The target was ribosomal protein L17, from the 50S subunit of a Parcubacteria group bacterium: MRHQSNKKILSLRYDQRRSLLKSLAQSLILHEKLTTTETKAKTIKPIVEKMITRAKKQDISAIRLLRRSLSEVAVKKLMKLAQRYALRPGGYLHLVKLPSRLQDAAPQALITFTE

The starting binder was an antibody Fv, made of a heavy and a light variable domain: VH: QVQLQESGPGLVAPSQSLSITCTVSGFSLTSYAVNWVRQPPGKGLEWLGMIDVRGITNYNSALKSRLSISKDNSKSQVFLKMNSLHTDDTARYYCARGEVYSMAYWGQGTTVTVSS VL: DIVLTQSPASLSASVGETVTITCRASGNLDKGLAWYQQKQGKSPQLLVYYIFLVEDGVPSRFSGSGSGTQYSLKINSLQPDDFGSYYCQHYDKLITFGGGTKLEIK

Predicted complex (target, then binder):
């Protein structure tokens, strides 16, 4: 059941919602941080962590798999980021809830790459 | 800013040992491997070896018996030692940070001349 | 050990021309191949890694391609700053460089 506070985004057609999540994943990868609603952040975190796990293979097959979901620019960034985590088994992303600064109902969150 | 700087002896006699220090800044040796590469005058690049984040080393097969690479993570230093020098070991010696199976950051290199 | 054979060893070209430098591997490369530029008296500079990924700050007129044992670096519309030596490089437990290609102005 979609959350009422995100009705516009969550009521998008299935294809349009996948495109939005892909765009958010690319933004997180390219900028190493993303501020968005808590719901979107919680949804994207496991998706991007799985992409990091794939990128940790550091081979051409990983690049090809990631290119099915990400732009070439995002794949380049992700391949370099994933090397930071070569010895870490998990926990690549940090999600922090943010205090509400606007009067909208949607809780916000910051998601970043772990140092 | 990522930087690497080599420091070596300049002139060394044949049959002696070469010691070069690579001092790094802007990154941790626990996060990136470091490679050693040399270039004889007027010739191409030759990889010597590397030390990874865990301290595990790999060496050029032809030079393996004469090479030793070590590091001190707390001093941000990587060390190259080469024994039993010959005049053919005259070259510019580089250290470079490894990333995605390539080397994006290089030191300026240090010239070592092996001569009587 | 993988052996990389570059060709040509030397190449002359004019500003504005498009050139291609090749690198042949003695076996298949699963971790891909990198390309470096080295200008006279300077340290090598990474251009391309994983066959076709262009390093940040490198002009888009540089591109890499290849598969299996055959790889190429293409330089579109040569600029004066592009003259120097070019090296391919592979990683397979050990690192191997090609012999180099010297690119000179015609």

The site in question was mostly helical, taking in target residues K57, I60, I63, R67, E72, V75, K76, M79, K80, Q83 and R84, along with Q58, D59, A86 and L87 in loops. Residues are numbered sequentially along each chain, rather than by an antibody numbering scheme.

Every structure and outcome here was computed, and none was tested at the bench. Each mutant was built on, and compared with, the best design so far, called the reference. The first reference was the starting antibody, which could not be placed on the target with any confidence.

Light-chain K31Y, in CDR-L1, was a probable impairment to binding. It traded a flexible, positively charged side chain for an aromatic ring. Neither version had a reliable position on the target, so there were no contacts to explain the difference, and the replacement was dropped.

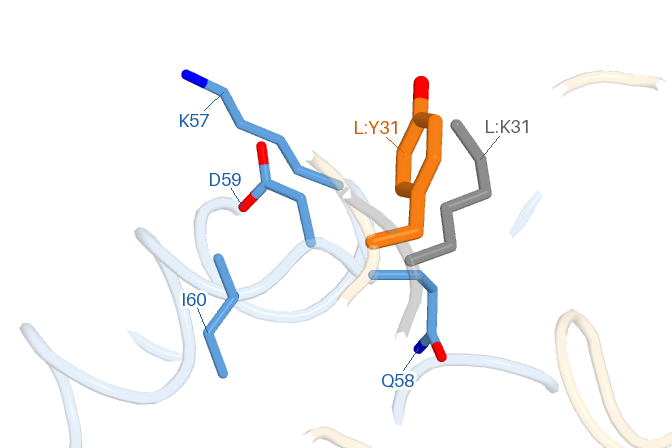
Light-chain K31Y with target K57, Q58, D59 and I60, showing the old side chain in gray, the new one in orange and the target's residues in blue. Only one of the repeated predictions is pictured each time, with dashes for its possible hydrogen bonds; a bond that most other predictions lack is treated as absent in the text.

The thing to know about heavy-chain E99D with light-chain G32Y and L53R was that the combination weakened the predicted interaction. It shortened an acid in CDR-H3, put a ring where CDR-L1 had no side chain, and added a charge to CDR-L2. The placement remained uncertain, and no single replacement could be blamed.

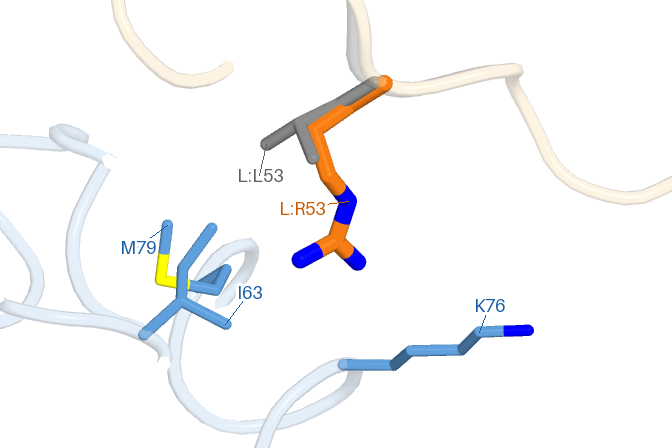
Light-chain L53R with target I63, K76 and M79, the old binder superimposed on the new pose.

With light-chain L53M and V54L, the binder's modeled hold on the target was weaker. Both replacements kept CDR-L2 hydrophobic while altering its shape. Again there was no trustworthy complex from which to read a cause, and the starting antibody remained the reference.

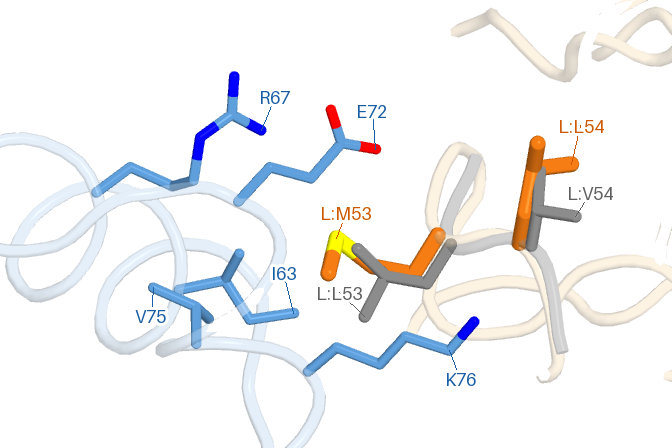
Light-chain L53M and V54L with target I63, R67, E72, V75 and K76.

Judged against the reference, the mutant with light-chain D30K and L53F had a far firmer predicted hold. A well-defined complex appeared where there had been none. In CDR-L2, the new F53 rested against target I63, E72, V75 and K76. A broad, rigid ring plausibly suited this patch of aliphatic side chains and the carbon stems of charged ones.

In CDR-L1, the new K30 formed a backbone-to-backbone hydrogen bond with target I60. That bond did not use the lysine side chain, so it did not explain what the charge reversal contributed. The credit could not be divided between the replacements, and both went into the new reference.

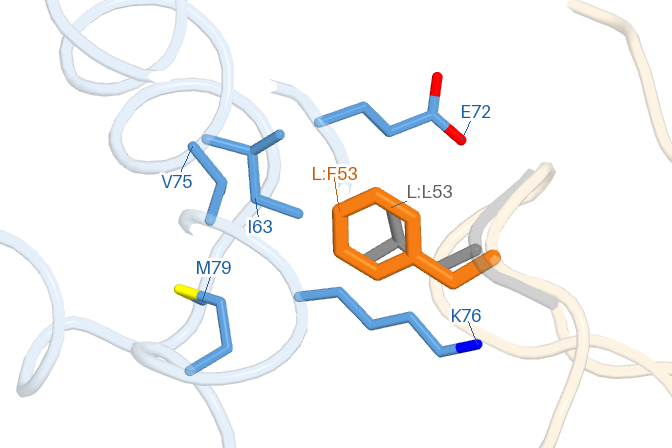
Light-chain L53F with target I63, E72, V75, K76 and M79.

The mutant combining heavy-chain V53I and V100T with light-chain F53M probably bound far less strongly, and it no longer settled into a dependable pose. In the reference, heavy-chain V53 in CDR-H2 had touched target L87. Heavy-chain V100 in CDR-H3 had leaned on target K80 and Q83, with its backbone hydrogen-bonded to the latter.

Threonine made that snug position more polar, while methionine removed the light-chain ring from the patch around target I63 and V75. Either might have been costly, but neither was separated from the extra bulk of V53I. The reference stood.

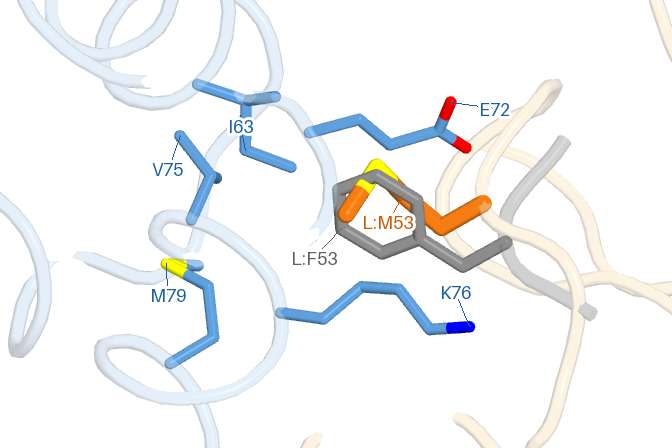
Light-chain F53M with target I63, E72, V75, K76 and M79.

The modeling suggested that heavy-chain R54E and V100A with light-chain D56S greatly loosened binding, again leaving the pose unresolved. Heavy-chain R54 had lain against target L87, and its charge was now reversed. Alanine offered less surface than valine to target K80 and Q83. Serine could not make the salt bridge that light-chain D56 had formed with target K76. With several plausible causes and no way to choose among them, the set was discarded.

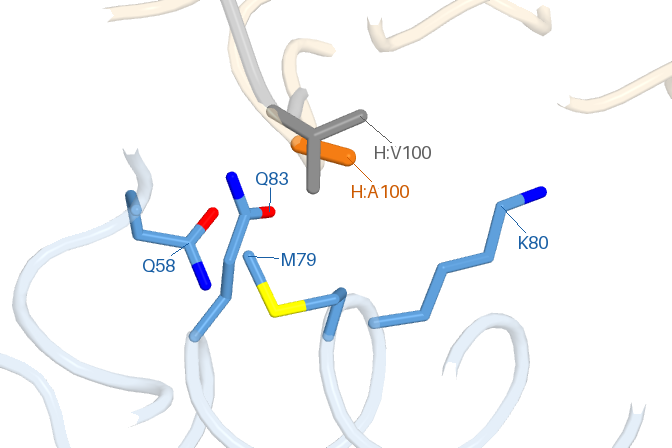
Heavy-chain V100A with target Q58, M79, K80 and Q83.

Heavy-chain E99Y with light-chain Y50N and V54Q was a probable impairment, and a large one, with no credible docking left. Heavy-chain E99 had sat against target K80, and the backbone of light-chain V54 had hydrogen-bonded to target K76.

Light-chain Y50 had done a broader job, hydrogen-bonding to both the side chain and backbone of target Q58 while lying against Q58, D59, I60, I63 and M79. Asparagine can form hydrogen bonds but lacks tyrosine's reach and flat face. That made Y50N a natural suspect, though it was never tested alone. None of these replacements was kept.

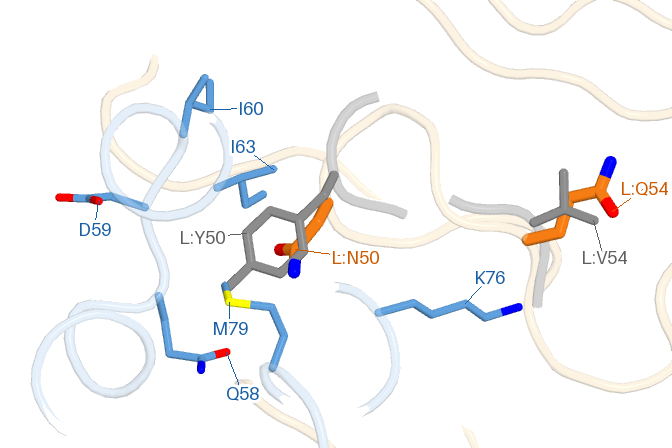
Light-chain Y50N and V54Q with target Q58, D59, I60, I63, K76 and M79.

Heavy-chain Y101R, in CDR-H3, strengthened the predicted interaction. The tyrosine had simply rested on target Q58, whereas the arginine hydrogen-bonded to that residue's backbone. Arginine is long and tipped with hydrogen-bond donors, which likely helped it reach a backbone carbonyl. The gain came even though light-chain Y49 lost its contact with target K76, and this mutant became the reference.

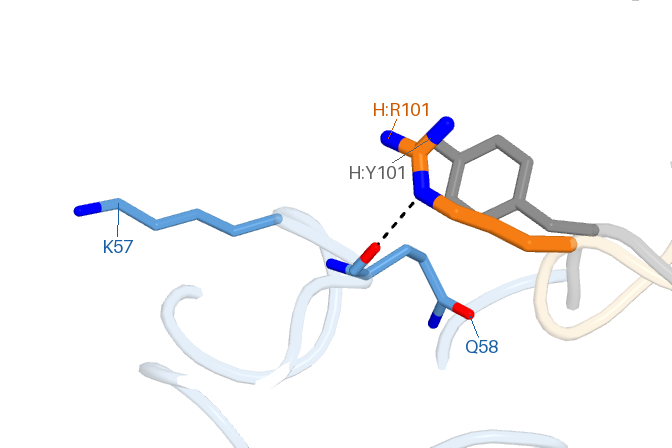
Heavy-chain Y101R with target K57 and Q58.

In the mutant carrying heavy-chain R54I and R101E with light-chain K31R, the computed hold was weaker. Heavy-chain I54 still touched target L87, as the arginine had. Light-chain R31 exchanged the lysine's contact with target D59 for a hydrogen bond to the backbone of target K57.

Heavy-chain E101 lay against target Q58 but lost the hydrogen bond, as expected of a carboxylate with no hydrogen to donate. That fitted a preference for arginine there, although the other replacements could have shared the blame. The reference was unchanged.

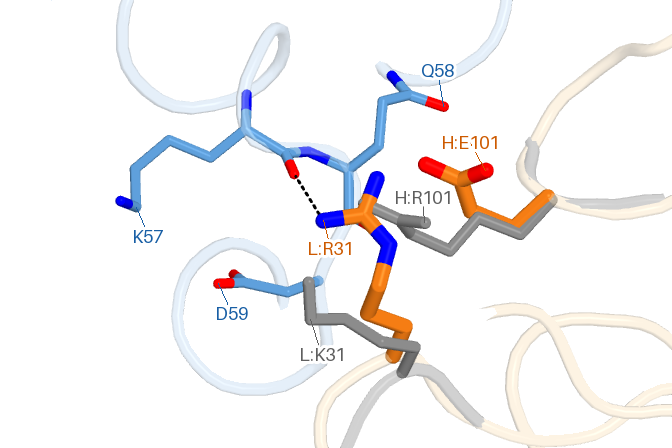
Light-chain K31R and heavy-chain R101E with target K57, Q58 and D59.

Set against the reference, heavy-chain V53R and M103L with light-chain F52D gave a firmer predicted hold. Heavy-chain R53 kept the valine's contact with target L87 and added a hydrogen bond to the backbone of target Q83, apparently combining a nonpolar stem with a useful polar tip. Heavy-chain position 103 made no lasting contact before or after. Light-chain D52 only grazed target E72, where the phenylalanine had touched nothing consistently.

Elsewhere, heavy-chain Y32 and E99 stopped packing against target Q83, and light-chain Y50 lost its bond to the backbone of target Q58. V53R offered the most visible explanation for the net gain, but it was not isolated. All three replacements entered the new reference.

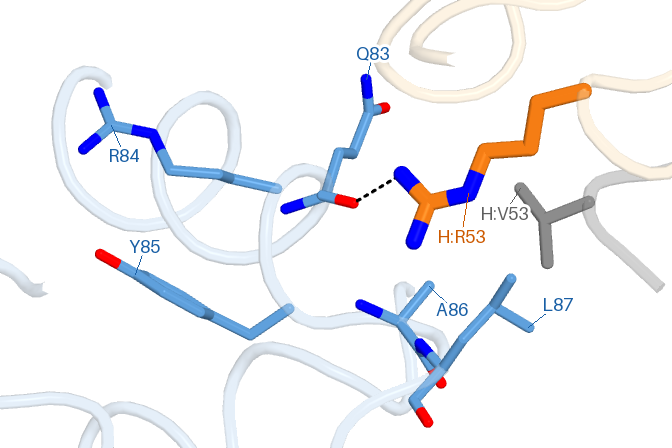
Heavy-chain V53R with target Q83, R84, Y85, A86 and L87.

The light-chain K31R mutant probably bound far less strongly. The lysine had rested on target D59, but with arginine the antibody could no longer be placed reliably. The charge was the same, so the bulkier tip may have mattered. Yet arginine had been accommodated here in the mutant that also carried heavy-chain R54I and R101E, and the contacts did not account for so large a drop. The lysine stayed.

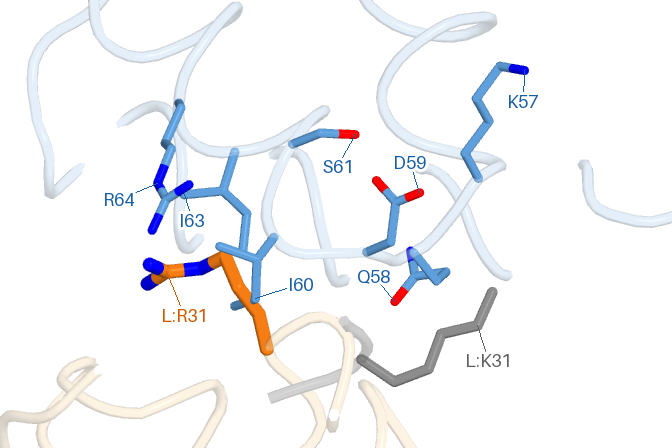
Light-chain K31R with target K57, Q58, D59, I60, S61, I63 and R64, the mutant superimposed on the earlier design's pose.

The modeled complex suggested that light-chain D56F, in CDR-L2, loosened binding. The aspartate had paired with the positive charge of target K76, while the phenylalanine found no stable partner. Giving up a salt bridge for an unused hydrophobic ring was the likely cost, and the aspartate was retained.

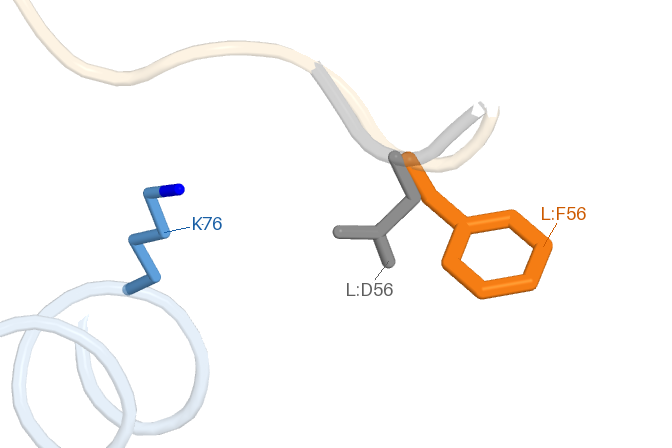
Light-chain D56F with target K76.

Heavy-chain Y32F with light-chain V54L was a probable wash. In CDR-H1, the tyrosine had only brushed target Q83, and the phenylalanine made no persistent contact. Light-chain L54 kept the hydrogen bond to target K76, which came from the binder's backbone and so could survive a change of side chain.

The salt bridge between light-chain D56 and target K76 also disappeared, with no clear penalty. That hinted that the bridge alone might not explain the D56F result. The reference stayed in place.

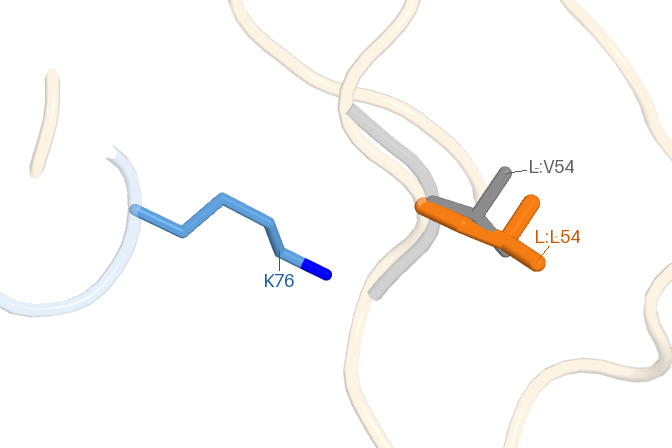
Light-chain V54L with target K76.

Light-chain K31Y and I95V together left the predicted interaction essentially alone. The tyrosine touched target Q58 as well as D59, while position 95 in CDR-L3 had no regular contact in either form. Light-chain Y50 regained its bond to the backbone of target Q58, and light-chain F53 reached target R67. The added contacts brought no evident benefit, and neither replacement was carried forward.

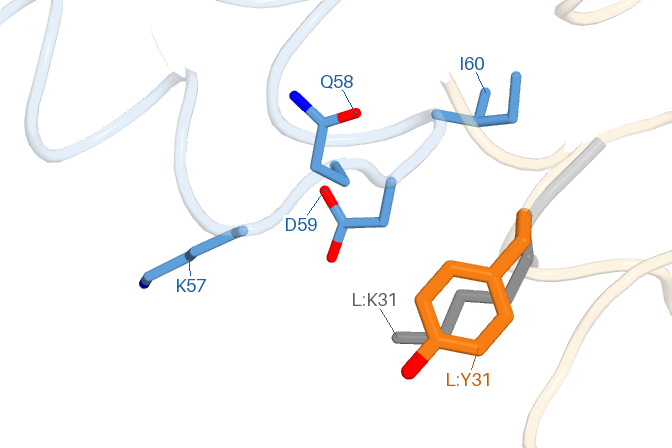
Light-chain K31Y, from the mutant that also carried I95V, with target K57, Q58, D59 and I60.

With light-chain K31Y alone, the modeled hold was about the same. Tyrosine rested on target D59 just as lysine had. Heavy-chain E99 picked up target Q83, light-chain Y49 touched target K80, and light-chain Y50 again bonded to the backbone of target Q58, all without displacing the reference. The same replacement had fared worse in the starting antibody, a reminder that its effect depended on the surrounding design.

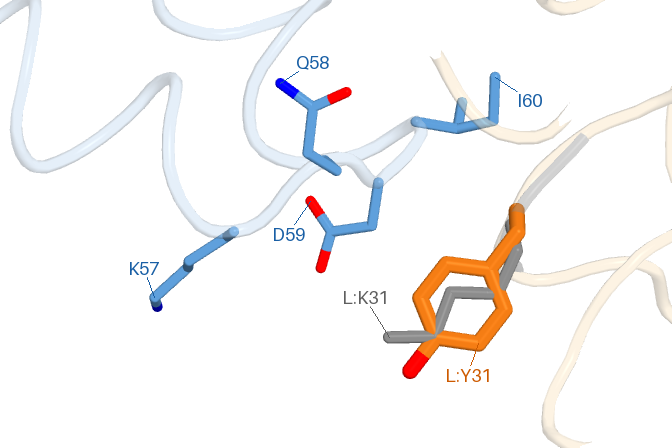
Light-chain K31Y on its own, with target K57, Q58, D59 and I60.

The best design overall carried heavy-chain V53R, Y101R and M103L with light-chain D30K, F52D and L53F. It had a confidently modeled interface and was predicted to bind far better than the starting antibody.

Its sequence was: VH: QVQLQESGPGLVAPSQSLSITCTVSGFSLTSYAVNWVRQPPGKGLEWLGMIDRRGITNYNSALKSRLSISKDNSKSQVFLKMNSLHTDDTARYYCARGEVRSLAYWGQGTTVTVSS VL: DIVLTQSPASLSASVGETVTITCRASGNLKKGLAWYQQKQGKSPQLLVYYIDFVEDGVPSRFSGSGSGTQYSLKINSLQPDDFGSYYCQHYDKLITFGGGTKLEIK

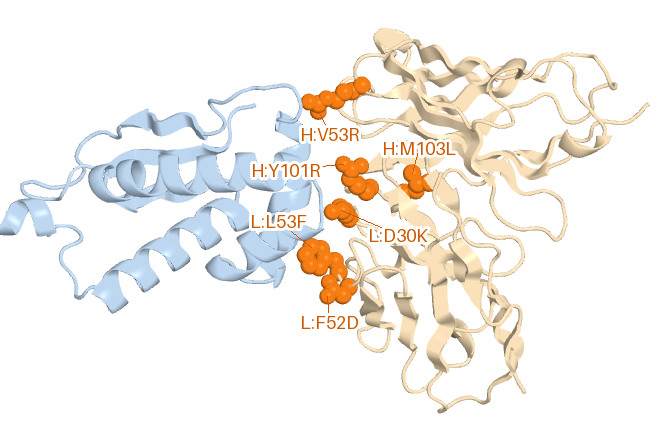
The whole final complex, with the target in pale blue, the binder in pale orange and the side chains that differ from the start as orange spheres.

For this target, the predictions favored an interface built largely on CDR-L2, with aromatic rings over the hydrophobic patch. Light-chain Y50 covered target I60, I63 and M79 while hydrogen-bonding to Q58, light-chain I51 added packing on target I60, and light-chain F53 covered target I63, E72, V75 and K76. Beside them, the acids at light-chain E55 and D56 paired with target K80 and K76, respectively. Light-chain K30 and V54 contributed through their backbones.

On the heavy chain, the predictions favored a compact, hydrophobic V100 against target M79 and K80, and arginines at positions 101 and 53 to bond with the backbone of target Q58 and Q83. The evidence was cleanest for R101, which was tested alone. Heavy-chain E99 and R54 supplied further packing on target K80 and L87.

The clearest things to avoid were arginine at light-chain 31, where lysine or tyrosine served about equally in the best design, and phenylalanine at light-chain 56. Removing the rings at light-chain 50 or 53, or making heavy-chain 100 smaller or more polar, also looked risky, though those replacements were only seen alongside others.